The target is an HTH HARE-type domain-containing protein from the Bacteroidota/Chlorobiota group: MKDTKIQTLHPDADKINKLISLEKYEVIRSAILDILQKGPLSHTDLMEAIHQHIHGHFSGNAQWYGETVKLDLEARNVIQRSKAKPPLYSLVSIG

The starting binder is a nanobody: DVQLVESGGGLVQPGGSLRLSCAASESIFGLYNMAWYRQGPGEQRELVAVIDVLGKTKYADSVKGRFTISRDNAKNMVYLLMSNLRPEDTAVYYCNRKNFPPWGQGTQVTVSS

A model of the two together, with the target as the first chain:
Amino acid sequence: MKDTKIQTLHPDADKINKLISLEKYEVIRSAILDILQKGPLSHTDLMEAIHQHIHGHFSGNAQWYGETVKLDLEARNVIQRSKAKPPLYSLVSIG
Amino acid sequence: DVQLVESGGGLVQPGGSLRLSCAASESIFGLYNMAWYRQGPGEQRELVAVIDVLGKTKYADSVKGRFTISRDNAKNMVYLLMSNLRPEDTAVYYCNRKNFPPWGQGTQVTVSS
């Protein structure tokens, strides 16, 4: 079976994010999208929600991959970060 | 860098239909929200339709009910099906990742008798 990788993005143009398994990227991305459909979350609450969402169905560190994919989705303007304290993450509105 | 190529434009009579296509240079599994824009002669570029990564769509009022945006993530393609075309739909049509430069060259749609 091919081990396809994806170079994830970082919202800061000067920074390079991680090269990770495409399969793991897709699992975590799907989880984040499902979770954030229910409303905005802080970073900490989002990482916990990802952990609970994929419990027992993911080989790897859920928080590490969660942070990596969150940054990628932010860089692709799929999710956005509020200016609140703490910042909240939400799906970018299309209209 | 992602490159976008628009095609499918042409000359069509009022009431006609066209299907525009947008190909992306990267095979990226629908990682971005995608949109069609248009720019008529002497006008500002305006948003026409959007499709997000979840498949949700939104349309400008001027095209609602006549245009349909869709995507095929397996083929890395985005489409705009335009029906019941009017002379005021004459424009260069562009696809883009929503809120991201750069722009492609676009595809010309001309609706004239």

Both chains are numbered sequentially, without an antibody scheme. The target's site combines helical residues (Tyr25, Arg29, Leu33, Gln37, Ala75, Arg76), strand residues (Ile6, Leu91) and loops (Leu9, Asn77, Val78, Val92 through Gly95). All structures here are modelled, and every shift in binding is a prediction, not a measurement. Each design modifies the template, the best sequence so far.

With N33P, computed binding goes down sharply. The binder's CDR1 Asn33 only grazes target Asn77, Val92 and Ile94. Proline packs against Asn77, but the binder's Phe100 loses its contact there. Proline's rigid ring and missing backbone NH may distort the loop.

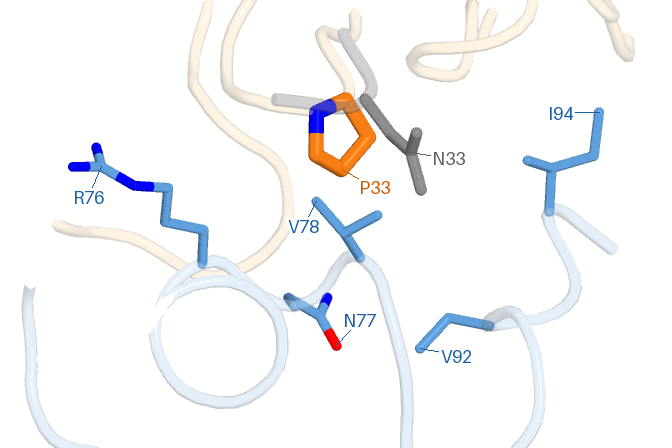
N33P near target Asn77, Val78 and Ile94, with the old side chain gray, the new one orange and target residues blue. Throughout, dashed lines are the polar contacts of just the one model drawn; only those that persist from model to model count as bonds in the text.

L31Q makes predicted affinity fall steeply. In CDR1, Leu31 rests against target Tyr25 and Arg76, and the glutamine variant cannot be placed reliably. An aromatic ring and the aliphatic stem of an arginine probably suit leucine better than a polar amide.

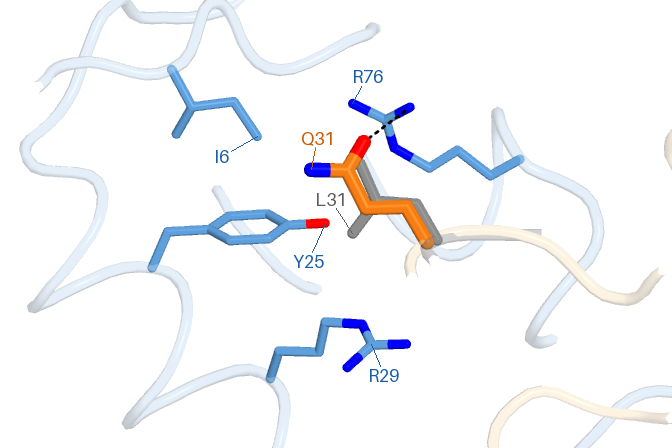
L31Q with target Tyr25, Arg29 and Arg76.

G30N+Y32R is predicted to impair binding severely. In the template's CDR1, Gly30 makes a backbone hydrogen bond to target Arg29, while Tyr32 both packs against target Arg76 and hydrogen-bonds to it. The variant's pose is uncertain. A positive charge beside Arg76 could be repulsive, though either change may be responsible.

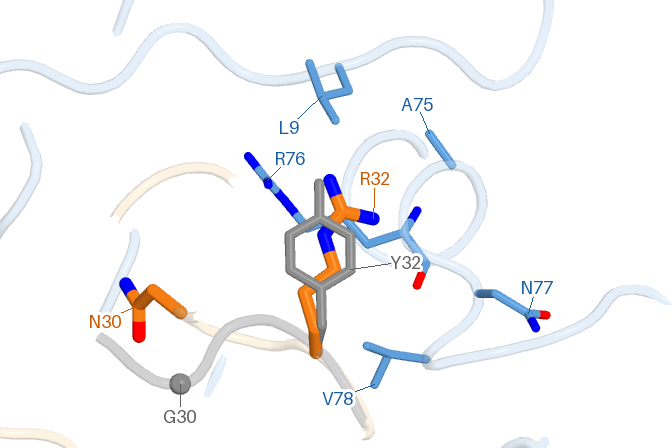
G30N+Y32R laid onto the template's pose, near target Ala75, Arg76 and Asn77.

For V50I+F100Y, computed binding goes down. CDR2 position 50 keeps its contact with target Ile94, which the binder's Lys56 now joins. In CDR3, tyrosine trades phenylalanine's packing on target Arg76 and Asn77 for a hydrogen bond to the Ala75 backbone. That may be a poor exchange, but the two changes cannot be separated.

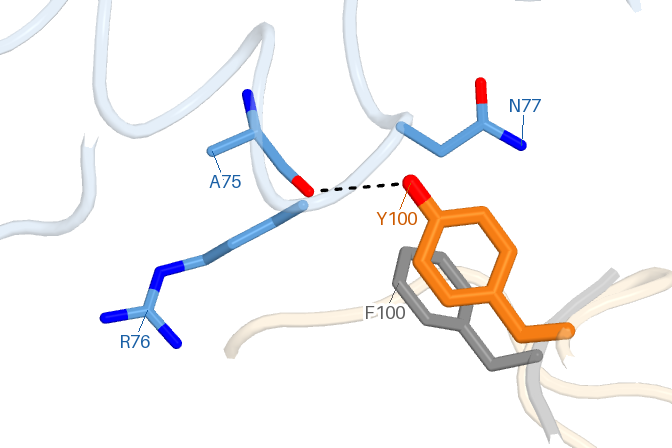
F100Y beside target Ala75, Arg76 and Asn77.

Predicted affinity falls a long way with V50R+T57Y. Arg50 still lies against target Ile94 and adds a hydrogen bond to its backbone, while Tyr57 loses threonine's faint touch on that residue. The binder's Lys58 also leaves Ile94 and Gly95, and its Leu31 leaves target Tyr25. The bulkier pair seems to displace more than one new bond can repay.

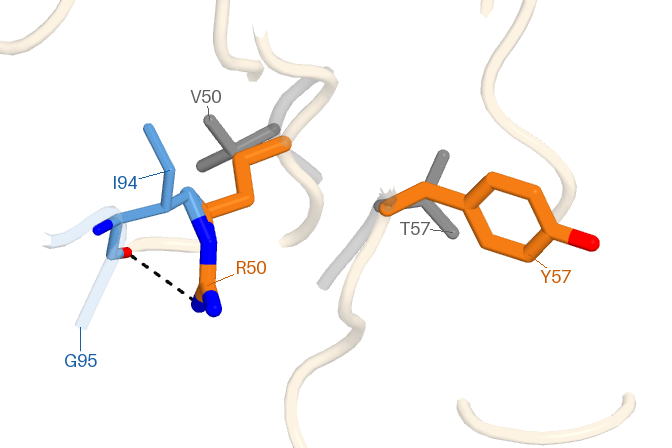
V50R+T57Y with target Ile94 and Gly95.

V53F+F100K sends computed binding far down. The template's Val53, in CDR2, sits against hydrophobic target Leu33 and Val78, and its Phe100 covers Arg76 and Asn77. No dependable pose emerges for the variant. A ring may crowd the first patch, and lysine would bring like charge to Arg76.

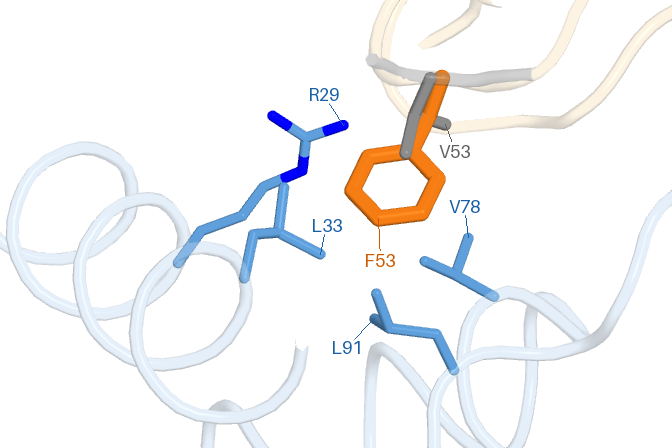
V53F laid onto the template's pose, among target Arg29, Leu33, Val78 and Leu91.

V53I+K56R is predicted to impair binding greatly. Both changes are conservative, and the template's Lys56 only brushes target Ile94, yet the pose becomes unreliable. With the previous design, this suggests little spare room where Val53 meets target Leu33 and Val78, although neither design changes position 53 alone.

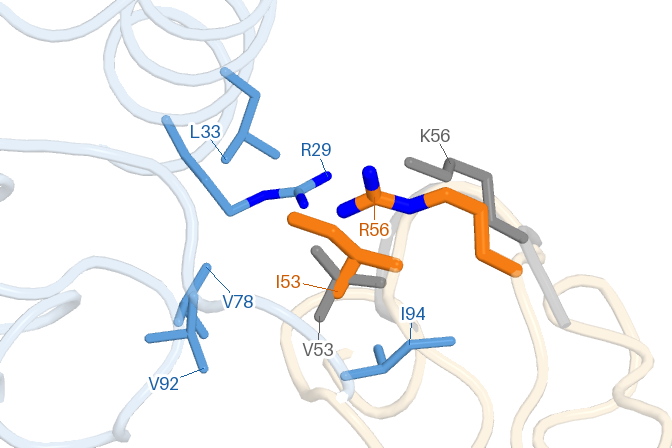
V53I+K56R with target Leu33, Val78 and Ile94.

With G30E+N33L, predicted affinity falls. Glu30 retains the backbone hydrogen bond to target Arg29, and leucine at binder position 33 replaces asparagine's glancing contacts with packing on target Val78. These contacts look reasonable and do not explain the loss.

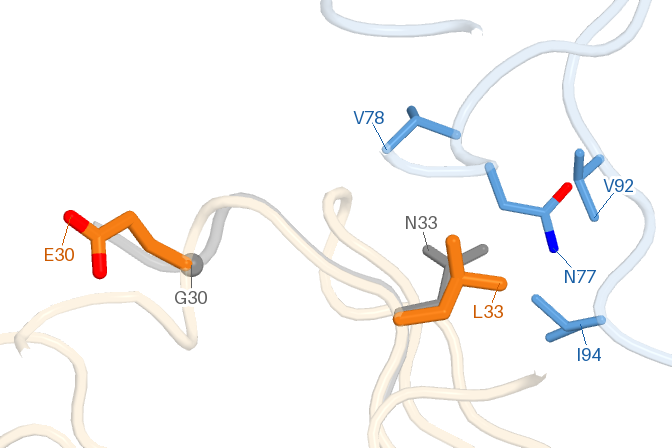
G30E+N33L near target Asn77, Val78, Val92 and Ile94.

Computed binding goes down for D52G+K98S. Removing the CDR2 Asp52 side chain leaves only a slight touch on target Ile94, and CDR3 Ser98 loses lysine's marginal contacts with Asn77, Ser93 and Ile94. The binder's Lys56 settles against Ile94, but Phe100 comes away from Arg76 and Asn77. The longer originals may help support the interface.

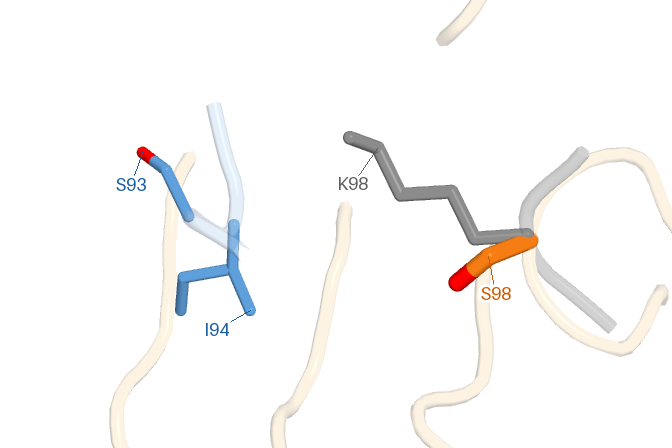
K98S near target Ser93 and Ile94.

F29L is predicted to improve binding, and this design becomes the template. Neither phenylalanine nor leucine at this CDR1 position touches the target consistently. Any benefit is presumably indirect, perhaps through the shape of the loop carrying Leu31 and Tyr32.

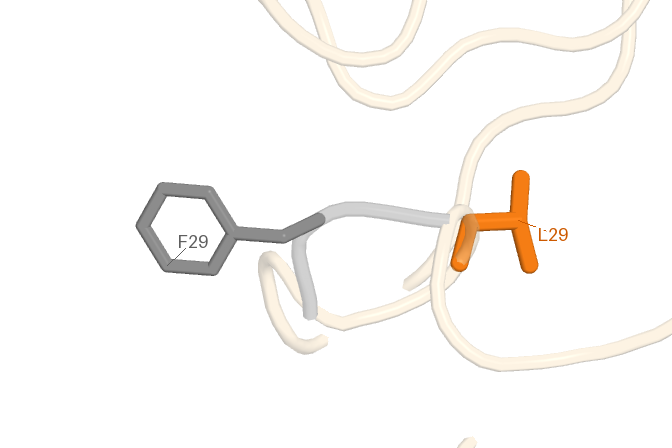
F29L with the two binders superposed and no target residue close enough to draw.

V50L makes predicted affinity fall. Leucine packs on target Ile94 just as valine does, so contacts alone give no explanation. Since isoleucine and arginine also appear here in designs with lower computed binding, valine's compact size may matter.

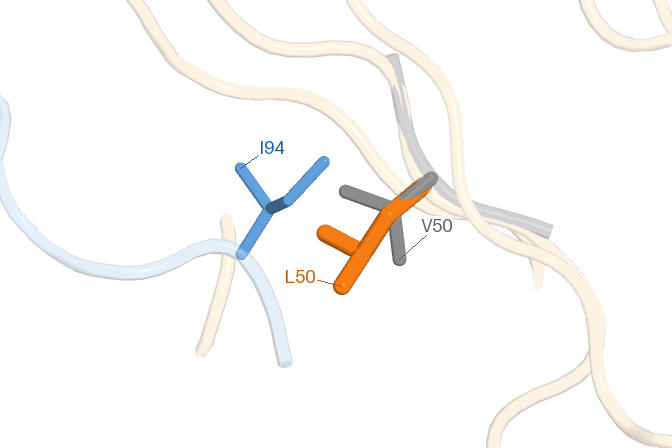
V50L against target Ile94.

For Y32N+L54V, computed binding goes down heavily, and the pose is in doubt. In the template, Tyr32 holds target Arg76, and CDR2 Leu54 reaches the helix at Leu33 and Gln37. Both replacements are shorter and may fail to reach those partners.

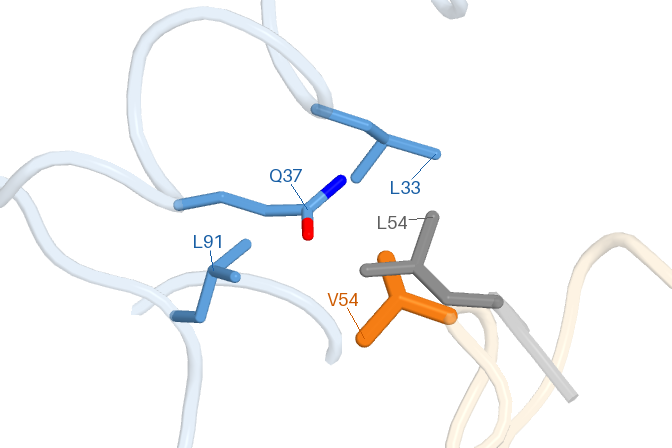
L54V with target Leu33, Gln37 and Leu91.

Predicted affinity rises with I28T+F100L, and both changes enter the template. CDR1 position 28 has no stable target contact before or after. Leu100 packs on target Arg76 and Asn77 as phenylalanine did, so an aromatic ring appears unnecessary there. The gain could come from a better fit, a more polar position 28, or both.

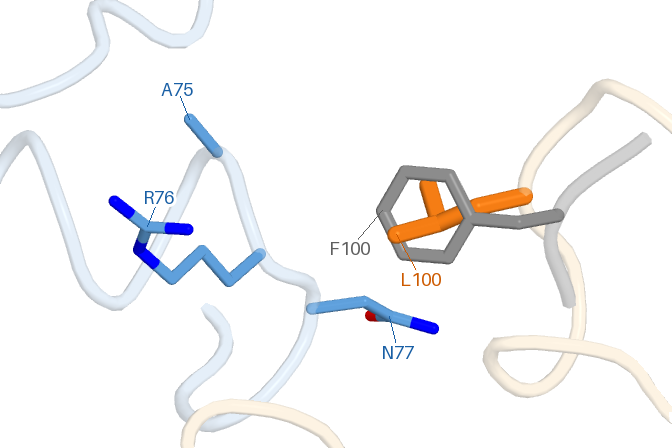
F100L beside target Ala75, Arg76 and Asn77.

Y32Q+K58T is predicted to impair binding drastically. It removes the tyrosine that grips target Arg76 and shortens the CDR2 lysine lying across Ile94 and Gly95. Two parts of the interface change at once, and the model finds no trustworthy pose.

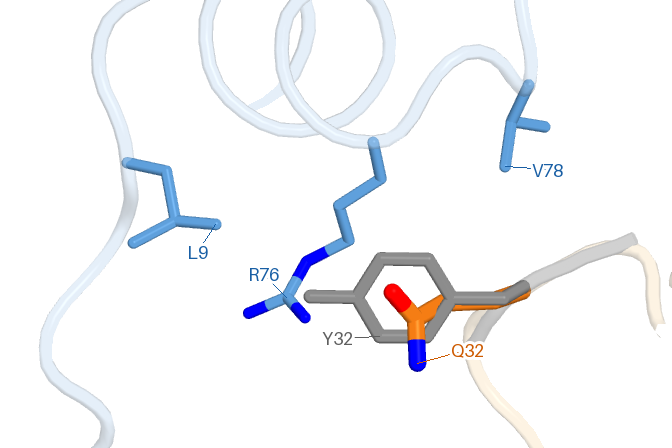
Y32Q near target Leu9, Arg76 and Val78.

With Y32Q alone, predicted affinity again falls steeply. Glutamine only skims target Arg76 and Val78, losing tyrosine's hydrogen bond and packing, and the binder's Leu100 lets go of Arg76 and Asn77. This change is therefore damaging by itself. Tyrosine's combination of a broad ring and a hydroxyl probably explains why arginine, asparagine and glutamine all look like poor substitutes.

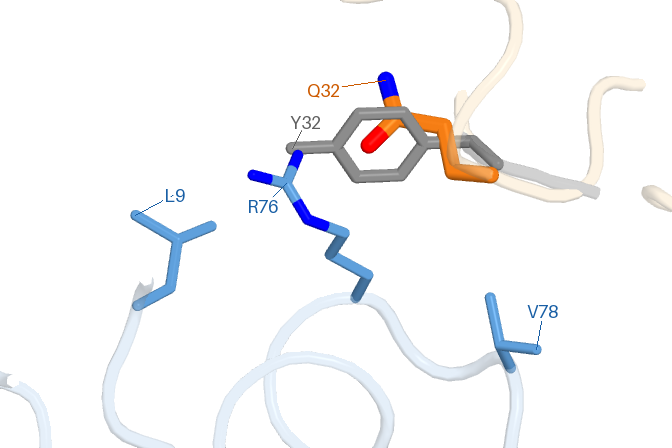
Y32Q as a single change, with target Leu9, Arg76 and Val78.

Computed binding goes up with T57I+K58Y, and the template takes both changes. Ile57, like threonine, hardly touches target Ile94. Tyr58 keeps lysine's contacts with Ile94 and Gly95, plausibly offering this nonpolar stretch a broader, firmer surface, although the credit cannot be assigned to either change.

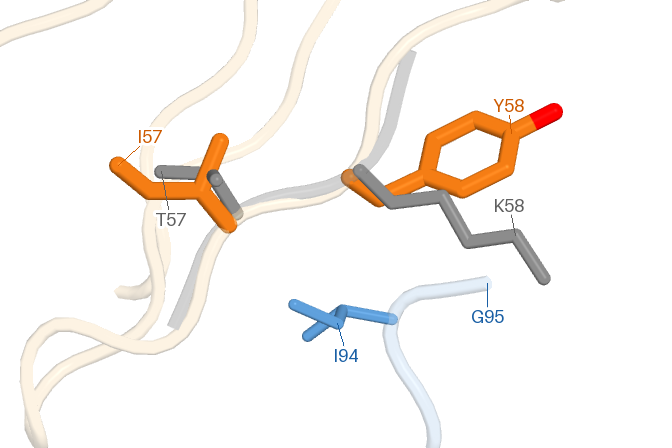
T57I+K58Y with target Ile94 and Gly95.

The best design overall carries I28T+F29L+T57I+K58Y+F100L, and its predicted affinity is far above that of the start: DVQLVESGGGLVQPGGSLRLSCAASESTLGLYNMAWYRQGPGEQRELVAVIDVLGKIYYADSVKGRFTISRDNAKNMVYLLMSNLRPEDTAVYYCNRKNLPPWGQGTQVTVSS

Its interface is modelled with confidence. The binder's Leu31 now lies against target Arg29 and Arg76, Lys56 packs on Ile94, and a backbone hydrogen bond links Lys98 to target Asn77.

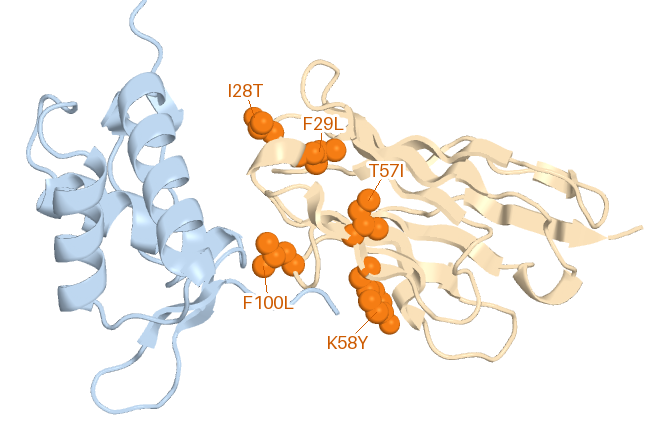
The whole final complex, with the target pale blue, the binder pale orange and side chains that differ from the start as orange spheres.

The predictions favor a binder that covers three patches. Around target Arg76 and Asn77, they call for Tyr32 to pack and hydrogen-bond, flanked by nonpolar Leu31 and Leu100. At target Leu33, Gln37 and Val78, they favor the modest aliphatic pair Val53 and Leu54. Around target Ile94 and Gly95, they favor compact Val50 alongside Asp52, Lys56 and Tyr58, the last introduced together with Ile57. Leu29 shows that a binder residue outside the contact surface can also raise predicted affinity.

The clearest things to avoid, each tested alone, are glutamine at binder position 31 or 32, proline at 33 and leucine at 50. Paired changes also caution against enlarging Val53, trimming Asp52 or Leu54, and placing positive charge near target Arg76. On this surface, the predictions favor preserving close packing over gaining a hydrogen bond at its expense.